A nanobody against a Devosia DUF3828 protein

The target is a DUF3828 domain-containing protein from an unclassified Devosia, possibly a single domain of it: MKLSTLASAAIFLLPTAAFAADSTPADIGAIFCKASLEDDMSPFEAALTPDLSAVIAEAEAKNAEIQAATPNEKPPLGDGLPWRSWTDYADGCAVGTITEEAGKTLVEIRYSFTTSPDANYADHLVLIPATGNDSWQLDDINLIDGMTLRSVLAAAFAQ

The starting binder is a 124-residue nanobody: QVQLQESGGGLEQAGDSLRLSCAASGLKFGLSVTGWFRQAPGKEREFVAYITWRSGDTYYTNSVKGRFTISRDNAKNTVYLQMNSLKPEDTAVYYCARALHPALLFSGETALYWGQGTQVTVSS

In silico complex, binder last:
């Protein structure tokens, strides 16, 4: 829900939710694959850490400003958020290795291209335990070449 | 180690055609999207077109739609810009660039790799 100014439709900072209680990192990876293949990332937009949610909200606000100033051109996020390393749609997605690093859980997401298997690659979800329950929130995505969801958003609007 | 080399620029008359090439060395052709930019004298560098490696999806700025075509040859690690119906306002230095994601091309300064540029001059 988007609101510019209002009492009836204020800019909403919805409380960030976590994934369902007792969801494992593997379950979350499977949900991510389904969302990615269906091109509907709304389940993850609802389960971000507060910090990541704020980063995304700021990037989307900057993108909207650029779109408003140049309505006949595609803005930097005109192809959506960089939920994956490659803009080309994969036709397969699978959960791979799950590891722990520095208090975070990394879930490998393996993308496959049936007609171009040399193009297969992997990204990693960065999950943080949600405070006060047995669930998780998405804090970042590690992309190829040392990029992350956060670093691509920062670079896309750097001046 | 990574280098992009543009070629094919030159002096043309309005209405003529010209084909630019962007050859890559030191990288596999499937790393990223490839974009063309141009910078006219006294103006900011502007986006022209991009193409994705795997699907070949393209996007063009409005001023060149219908006149310019971007294409790729994976075997040669080369991206082309076919420029038809040239106009004097197409006069610029044309640059190719590669980035991980299309969002990075629009900022211009965050492209991973840039070519050195090739001059296109169109006289009326």

The target site is mostly loops. One stretch, from Asn72 to Tyr89, includes Lys74, Pro76, Trp86 and the acidic Glu73, Asp79 and Asp88. Phe113, Leu143, Ile144 and Met147 add nonpolar surface, as do the helical Val152, Ala155 and Ala156. The nanobody approaches mainly with CDR2 and CDR3, and its numbering is sequential, without an antibody scheme.

All structures and outcomes here are computed, and no affinity is measured. Each variant is built on, and compared with, the best design so far, which we call the working design. Substitutions are always in the nanobody.

Variant 1. We begin with R54G and P102G. Arg54 in CDR2 lies against target Trp86, Asp88 and Phe113, and Pro102 in CDR3 touches target Thr87. Predicted affinity decreases. No reliable binding pose emerges, perhaps because two glycines remove contact surface and loosen both loops.

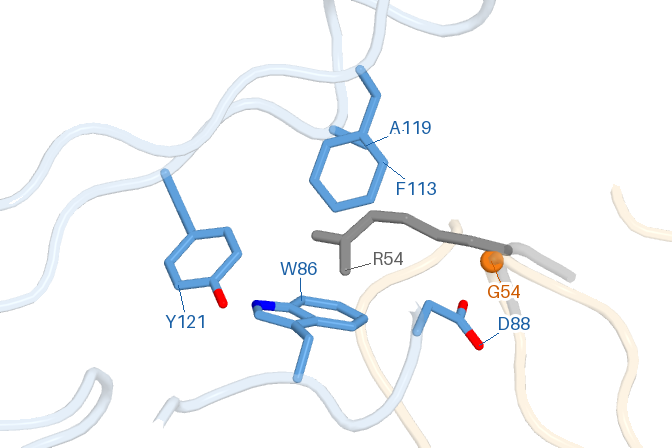
R54G near target Trp86, Asp88 and Phe113, with the variant overlaid on the earlier pose, the old side chain gray, the new one orange and target residues blue. Only one of the repeated predictions is pictured each time, with dashes for its possible hydrogen bonds; only those that persist from model to model count as bonds in the text.

Variant 2. P102H replaces the same proline, while L104Y replaces a CDR3 leucine resting on target Met147, Val152 and Ala155. The pair is predicted to weaken binding. The placement is uncertain. Lost loop rigidity or a bulky ring could be responsible, and we cannot separate them.

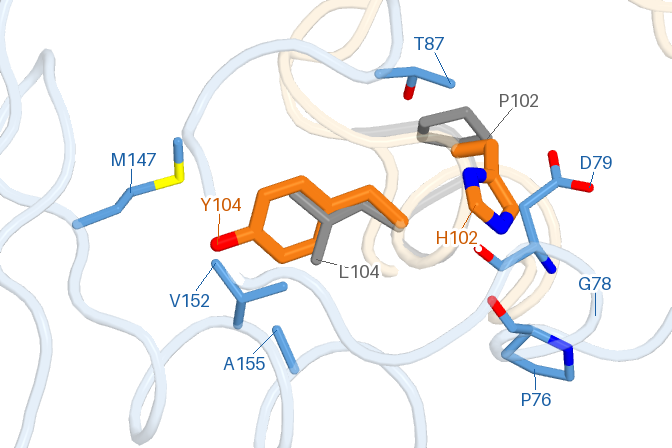
P102H and L104Y with target Thr87, Met147, Val152 and Ala155.

Variant 3. F106I changes a CDR3 phenylalanine that contacts target Lys74 and Pro76. Predicted affinity increases, and this becomes the working design. Isoleucine keeps both contacts and adds Pro75. Nanobody Ala103 now reaches target Pro76, and nanobody Tyr59 hydrogen-bonds to target Glu73. The smaller, branched side chain probably lets this target loop settle closer.

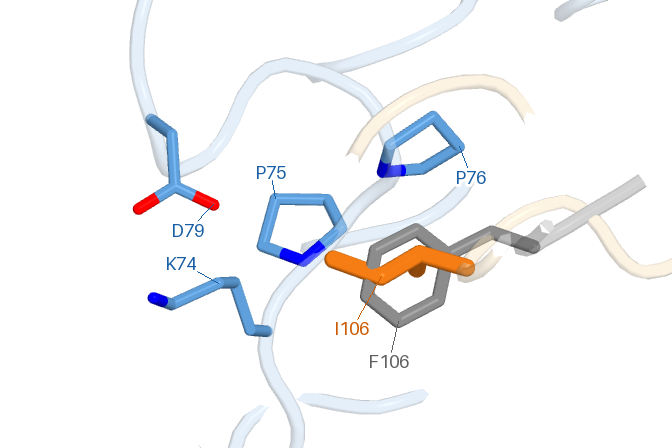
F106I beside target Lys74, Pro75 and Pro76.

Variant 4. Next come L100I and L104I in CDR3. Leu100 sits among target Ser85, Leu143, Ile144 and Met147, and Leu104 now touches Val152 and Ala155. Together they are predicted to destabilize the complex. Ile100 loses Leu143, and Ile104 loses Ala155. Branching nearer the backbone may suit these surfaces less well, though neither substitution is tested alone.

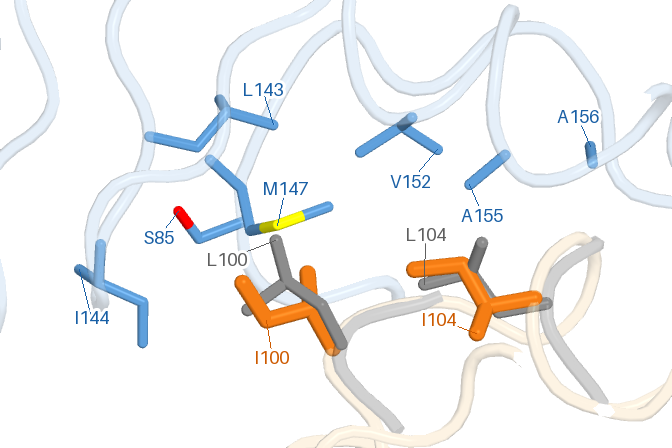
L100I and L104I among target Leu143, Ile144, Met147, Val152 and Ala155.

Variant 5. S55G and Y59L both fall in CDR2. Ser55 hydrogen-bonds to target Asp88 through backbone and side chain. Tyr59 leans on target Lys74 and hydrogen-bonds to its backbone and to Glu73. Predicted affinity decreases sharply. The model finds no dependable pose, plausibly because two hydroxyl groups disappear at once.

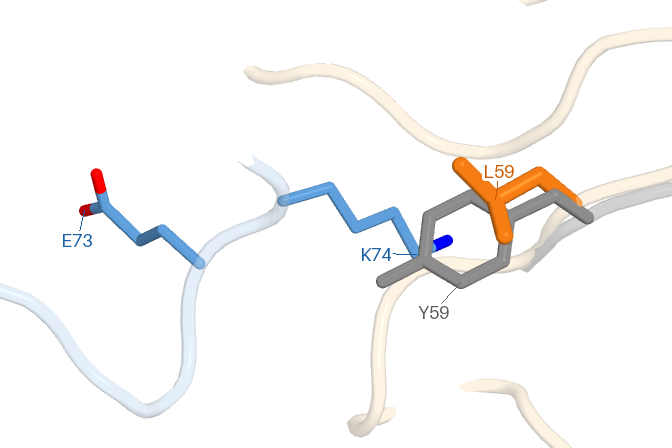
Y59L beside target Glu73 and Lys74.

Variant 6. Y59F removes only the hydroxyl from the tyrosine that engages target Glu73 and Lys74. This is predicted to weaken binding greatly. Again the pose is unresolved. Since the ring remains, we infer that the hydroxyl's hydrogen bonds help anchor the nanobody.

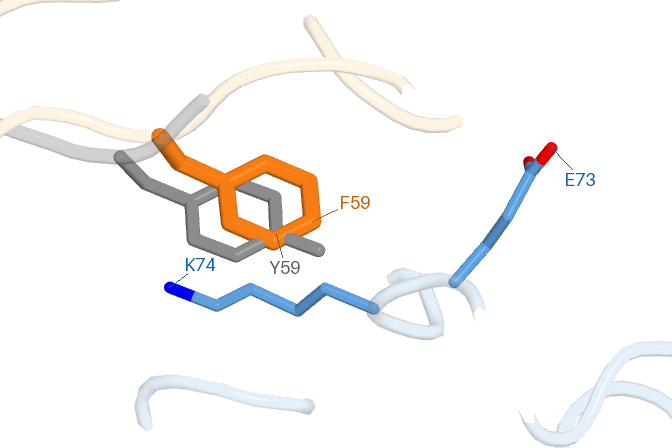
Y59F beside target Glu73 and Lys74.

Variant 7. Now consider R54V. In the working design, Arg54 contacts target Asp88 and Phe113, forms a salt bridge with Asp91, and hydrogen-bonds to Thr115 and, through backbone, to Asp88. The substitution is predicted to stabilize the complex, so we carry it forward. Valine retains the packing against Asp88 and Phe113. Arginine's polar contacts may not repay the cost of ordering and desolvating a long, charged side chain.

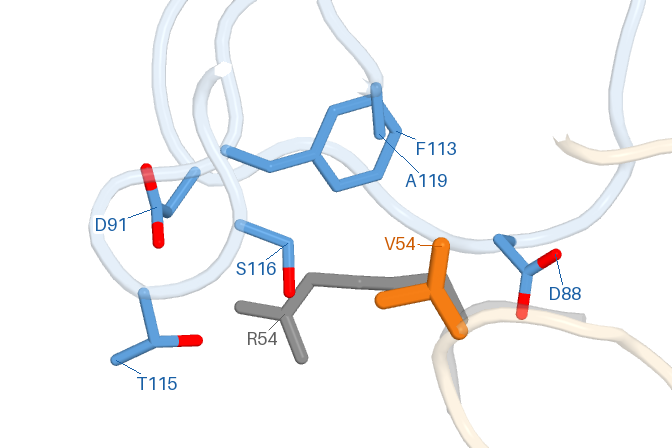
R54V with target Asp88, Asp91, Phe113 and Thr115.

Variant 8. V54P replaces that valine, which nestles against target Asp88 and Phe113. Predicted affinity decreases. Proline actually touches more, adding target Trp86, Ser116 and Ala119, so the contacts do not explain the result. Its constrained backbone, lacking an amide hydrogen, may suit this turn poorly.

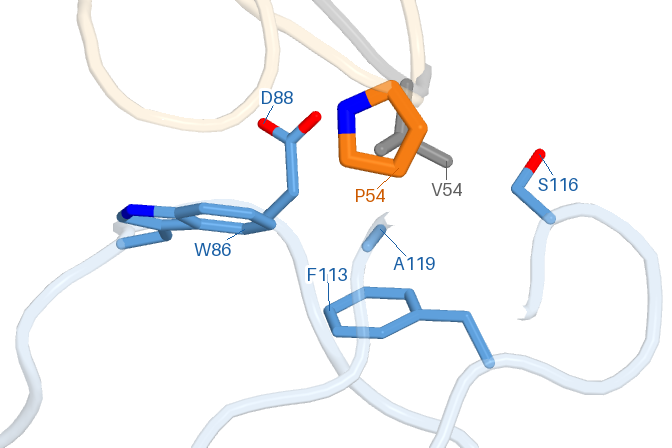
V54P among target Trp86, Asp88, Phe113, Ser116 and Ala119.

Variant 9. T52D alters a CDR2 threonine that hydrogen-bonds to target Asp88. The complex is predicted to be strongly destabilized. No convincing pose is found. A likely cause is that a hydrogen-bond donor gives way to a negative charge facing another carboxylate.

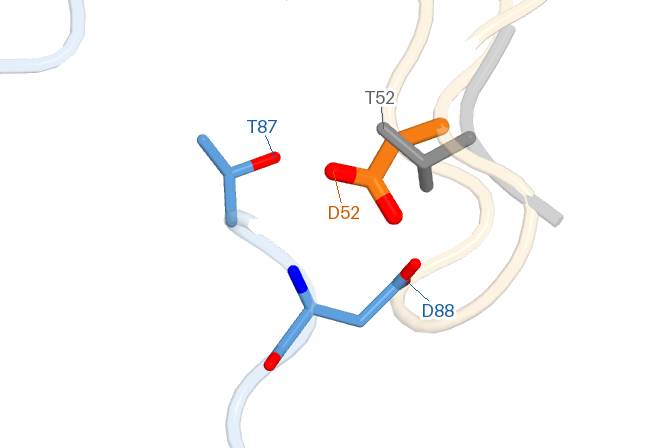
T52D near target Thr87 and Asp88, with the variant overlaid on the earlier pose.

Variant 10. With Y59E we return to the tyrosine bonded to target Glu73 and the Lys74 backbone. Predicted affinity decreases steeply. Glutamate forms a salt bridge with Lys74 but loses both hydrogen bonds. An ion pair seems a poor replacement for them, particularly near the acidic Glu73.

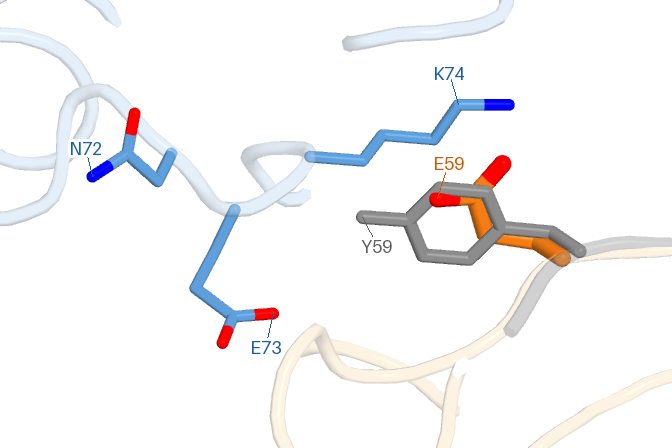
Y59E with target Asn72, Glu73 and Lys74.

Variant 11. Y59R puts a positive charge in place of the same tyrosine, beside target Glu73 and Lys74. It is predicted to weaken binding substantially. Arginine pairs with target Asp79 but sits close to the like-charged Lys74. Nanobody Tyr50 loses its bond to Lys74, and nanobody Asn62 loses hold of Glu73. Tyrosine's neutral hydroxyl appears to fit this network better than either charge.

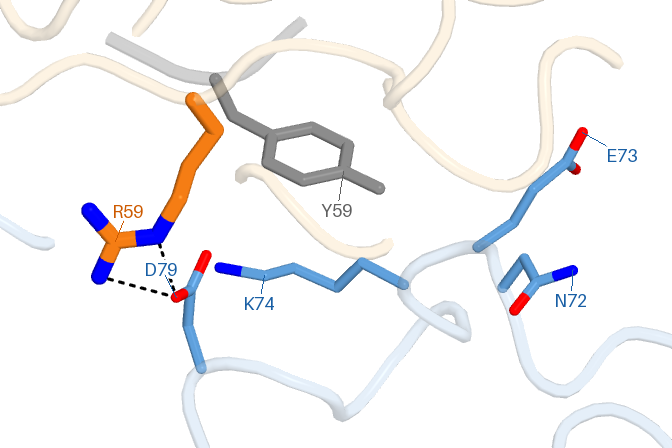
Y59R with target Glu73, Lys74 and Asp79.

Variant 12. L31Y changes a CDR1 leucine lying on target Trp86, and S107I changes a CDR3 serine touching target Ala156. We see a large decrease in predicted affinity. Tyr31 keeps Trp86, adds a backbone hydrogen bond to it and reaches Ala119, while Ile107 touches Pro76 as well as Ala156. These added contacts leave the decrease unexplained, and either substitution could be responsible.

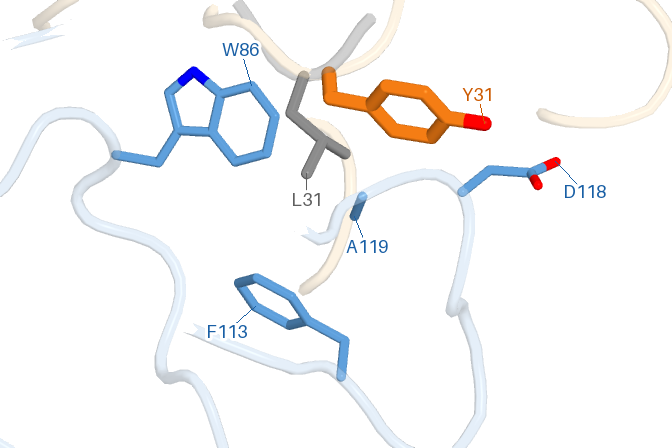
L31Y with target Trp86, Phe113 and Ala119.

Variant 13. Y50D replaces a CDR2 tyrosine that hydrogen-bonds to both target Lys74 and Asp79. This is predicted to destabilize the complex considerably. Aspartate makes a salt bridge with Lys74, but the Asp79 bond is gone. Nanobody Asn62 and Ile106 also lose target Glu73 and Pro75, respectively. A hydroxyl can both donate and accept hydrogen bonds, which probably lets tyrosine serve two oppositely charged partners.

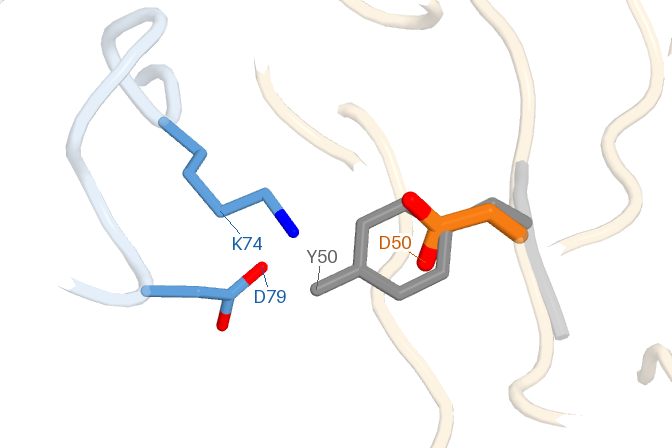
Y50D beside target Lys74 and Asp79.

Variant 14. Y50I and S107Y change the tyrosine bridging target Lys74 and Asp79 and the serine next to target Ala156. Predicted affinity decreases markedly, and the nanobody has no well-defined placement. Isoleucine cannot make the bridging hydrogen bonds, and Tyr107 may be too large, but their shares are unknown.

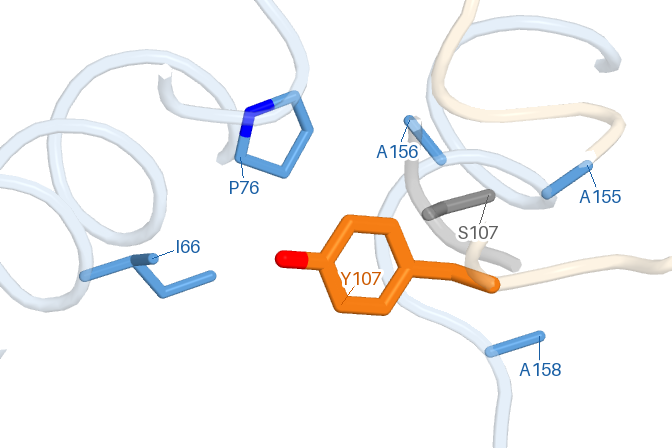
S107Y near target Pro76, Ala155 and Ala156.

Variant 15. L104F enlarges the leucine on target Val152 and Ala155. Binding is predicted to weaken greatly. Phenylalanine keeps both contacts and adds Met147, and nanobody Val54 gains target Trp86. Meanwhile, nanobody Leu100 trades target Leu143 for Asp145. The ring may be pushing its neighbor out of a better nonpolar fit.

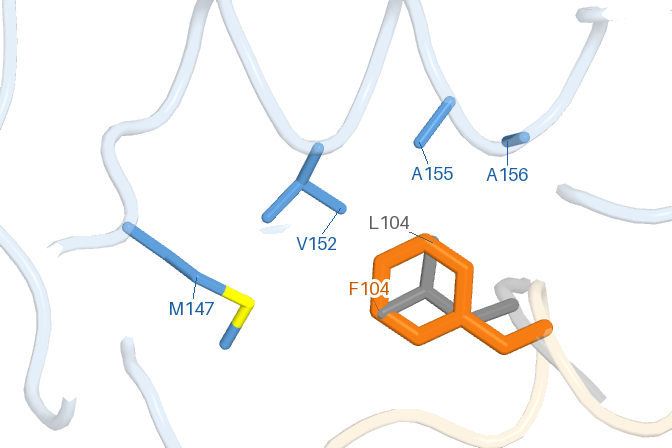
L104F against target Met147, Val152 and Ala155.

Variant 16. I106F restores phenylalanine where isoleucine contacts target Lys74, Pro75 and Pro76. Predicted affinity decreases. The Pro75 contact disappears, which supports the idea that a flat ring follows this loop less closely.

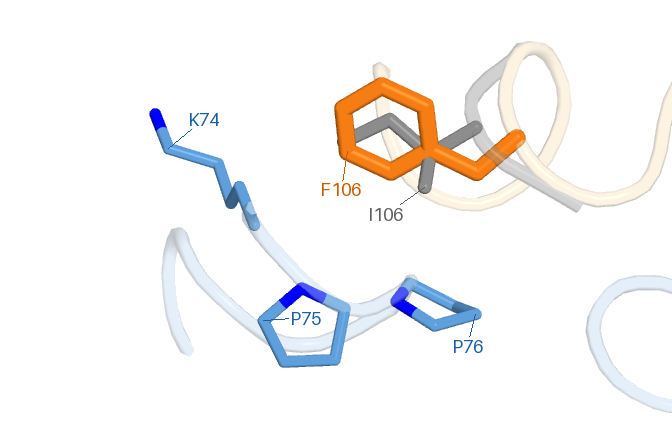
I106F beside target Lys74, Pro75 and Pro76.

Variant 17. S32A changes a CDR1 serine that only grazes target Trp86, and T110E changes a CDR3 threonine touching target Ala155. The pair is predicted to strengthen binding, and both enter the working design. Ala32 still just brushes Trp86, and Glu110 has no lasting target contact. Elsewhere, nanobody Val54 gains Trp86, and nanobody Ser107 exchanges packing against target Ala156 for a hydrogen bond to its backbone. The benefit may be indirect, and we cannot assign it to either substitution.

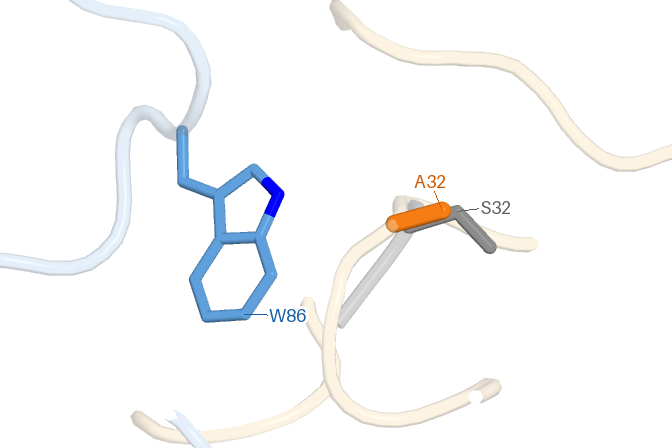
S32A beside target Trp86.

Variant 18. In this new background, I106F again replaces the isoleucine against target Lys74, Pro75 and Pro76. Predicted affinity decreases sharply. Phenylalanine retains only Pro76, and nanobody Ser107 loses its bond to target Ala156. The ring probably disturbs the seating of neighboring CDR3 residues too.

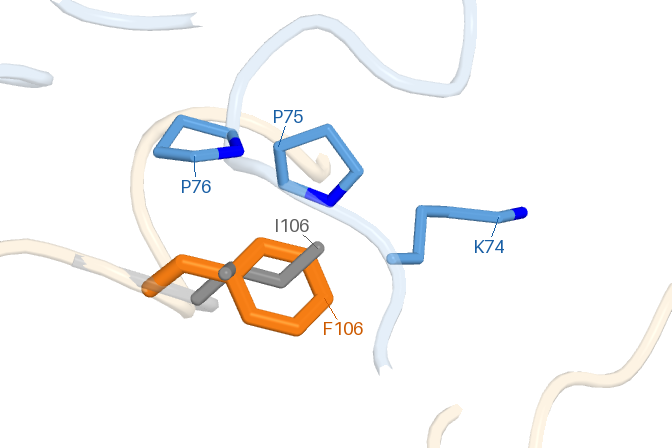
I106F with target Lys74, Pro75 and Pro76.

The best design overall is variant 17, carrying S32A, R54V, F106I and T110E. Its interface is confidently modelled, and its predicted affinity is far higher than at the start.

Its sequence is: QVQLQESGGGLEQAGDSLRLSCAASGLKFGLAVTGWFRQAPGKEREFVAYITWVSGDTYYTNSVKGRFTISRDNAKNTVYLQMNSLKPEDTAVYYCARALHPALLISGEEALYWGQGTQVTVSS

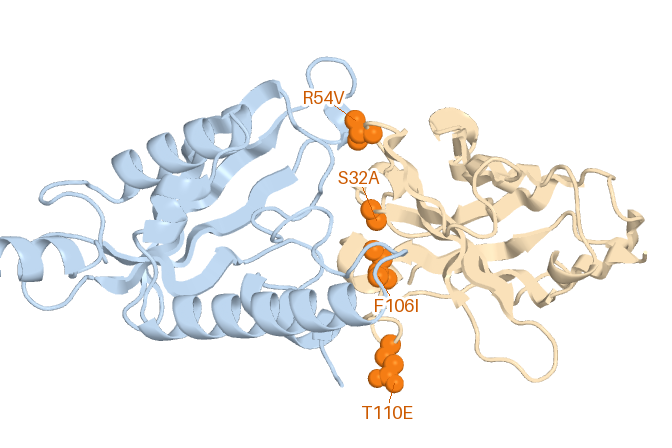
The whole final complex, with the target pale blue, the nanobody pale orange and side chains that differ from the start as orange spheres.

So what does this target want from a binder? Around its charged loop residues, the predictions favor neutral hydroxyl groups. Nanobody Tyr50 bridges target Lys74 and Asp79, Tyr59 holds Glu73 and the Lys74 backbone, and Thr52 and Ser55 engage Asp88. The evidence is clearest at 50, 52 and 59, where every charged replacement lowers predicted affinity, even when it forms a salt bridge.

On the nonpolar surfaces, the predictions favor moderately sized aliphatic side chains. Nanobody Val54 sits against target Trp86 and Phe113, Ile106 follows Lys74 through Pro76, Leu100 meets Leu143, Ile144 and Met147, and Leu104 rests on Val152 and Ala155. Keeping Pro102 and a small Ser107, and adding Ala32 with Glu110, is also favored, although these are tested only in paired substitutions.

The predictions argue against aromatic rings at 104 and 106, proline at 54, an acid facing target Asp88, and loss of either tyrosine hydroxyl. Above all, they favor side chains that preserve the surrounding network over those that simply touch more of the target.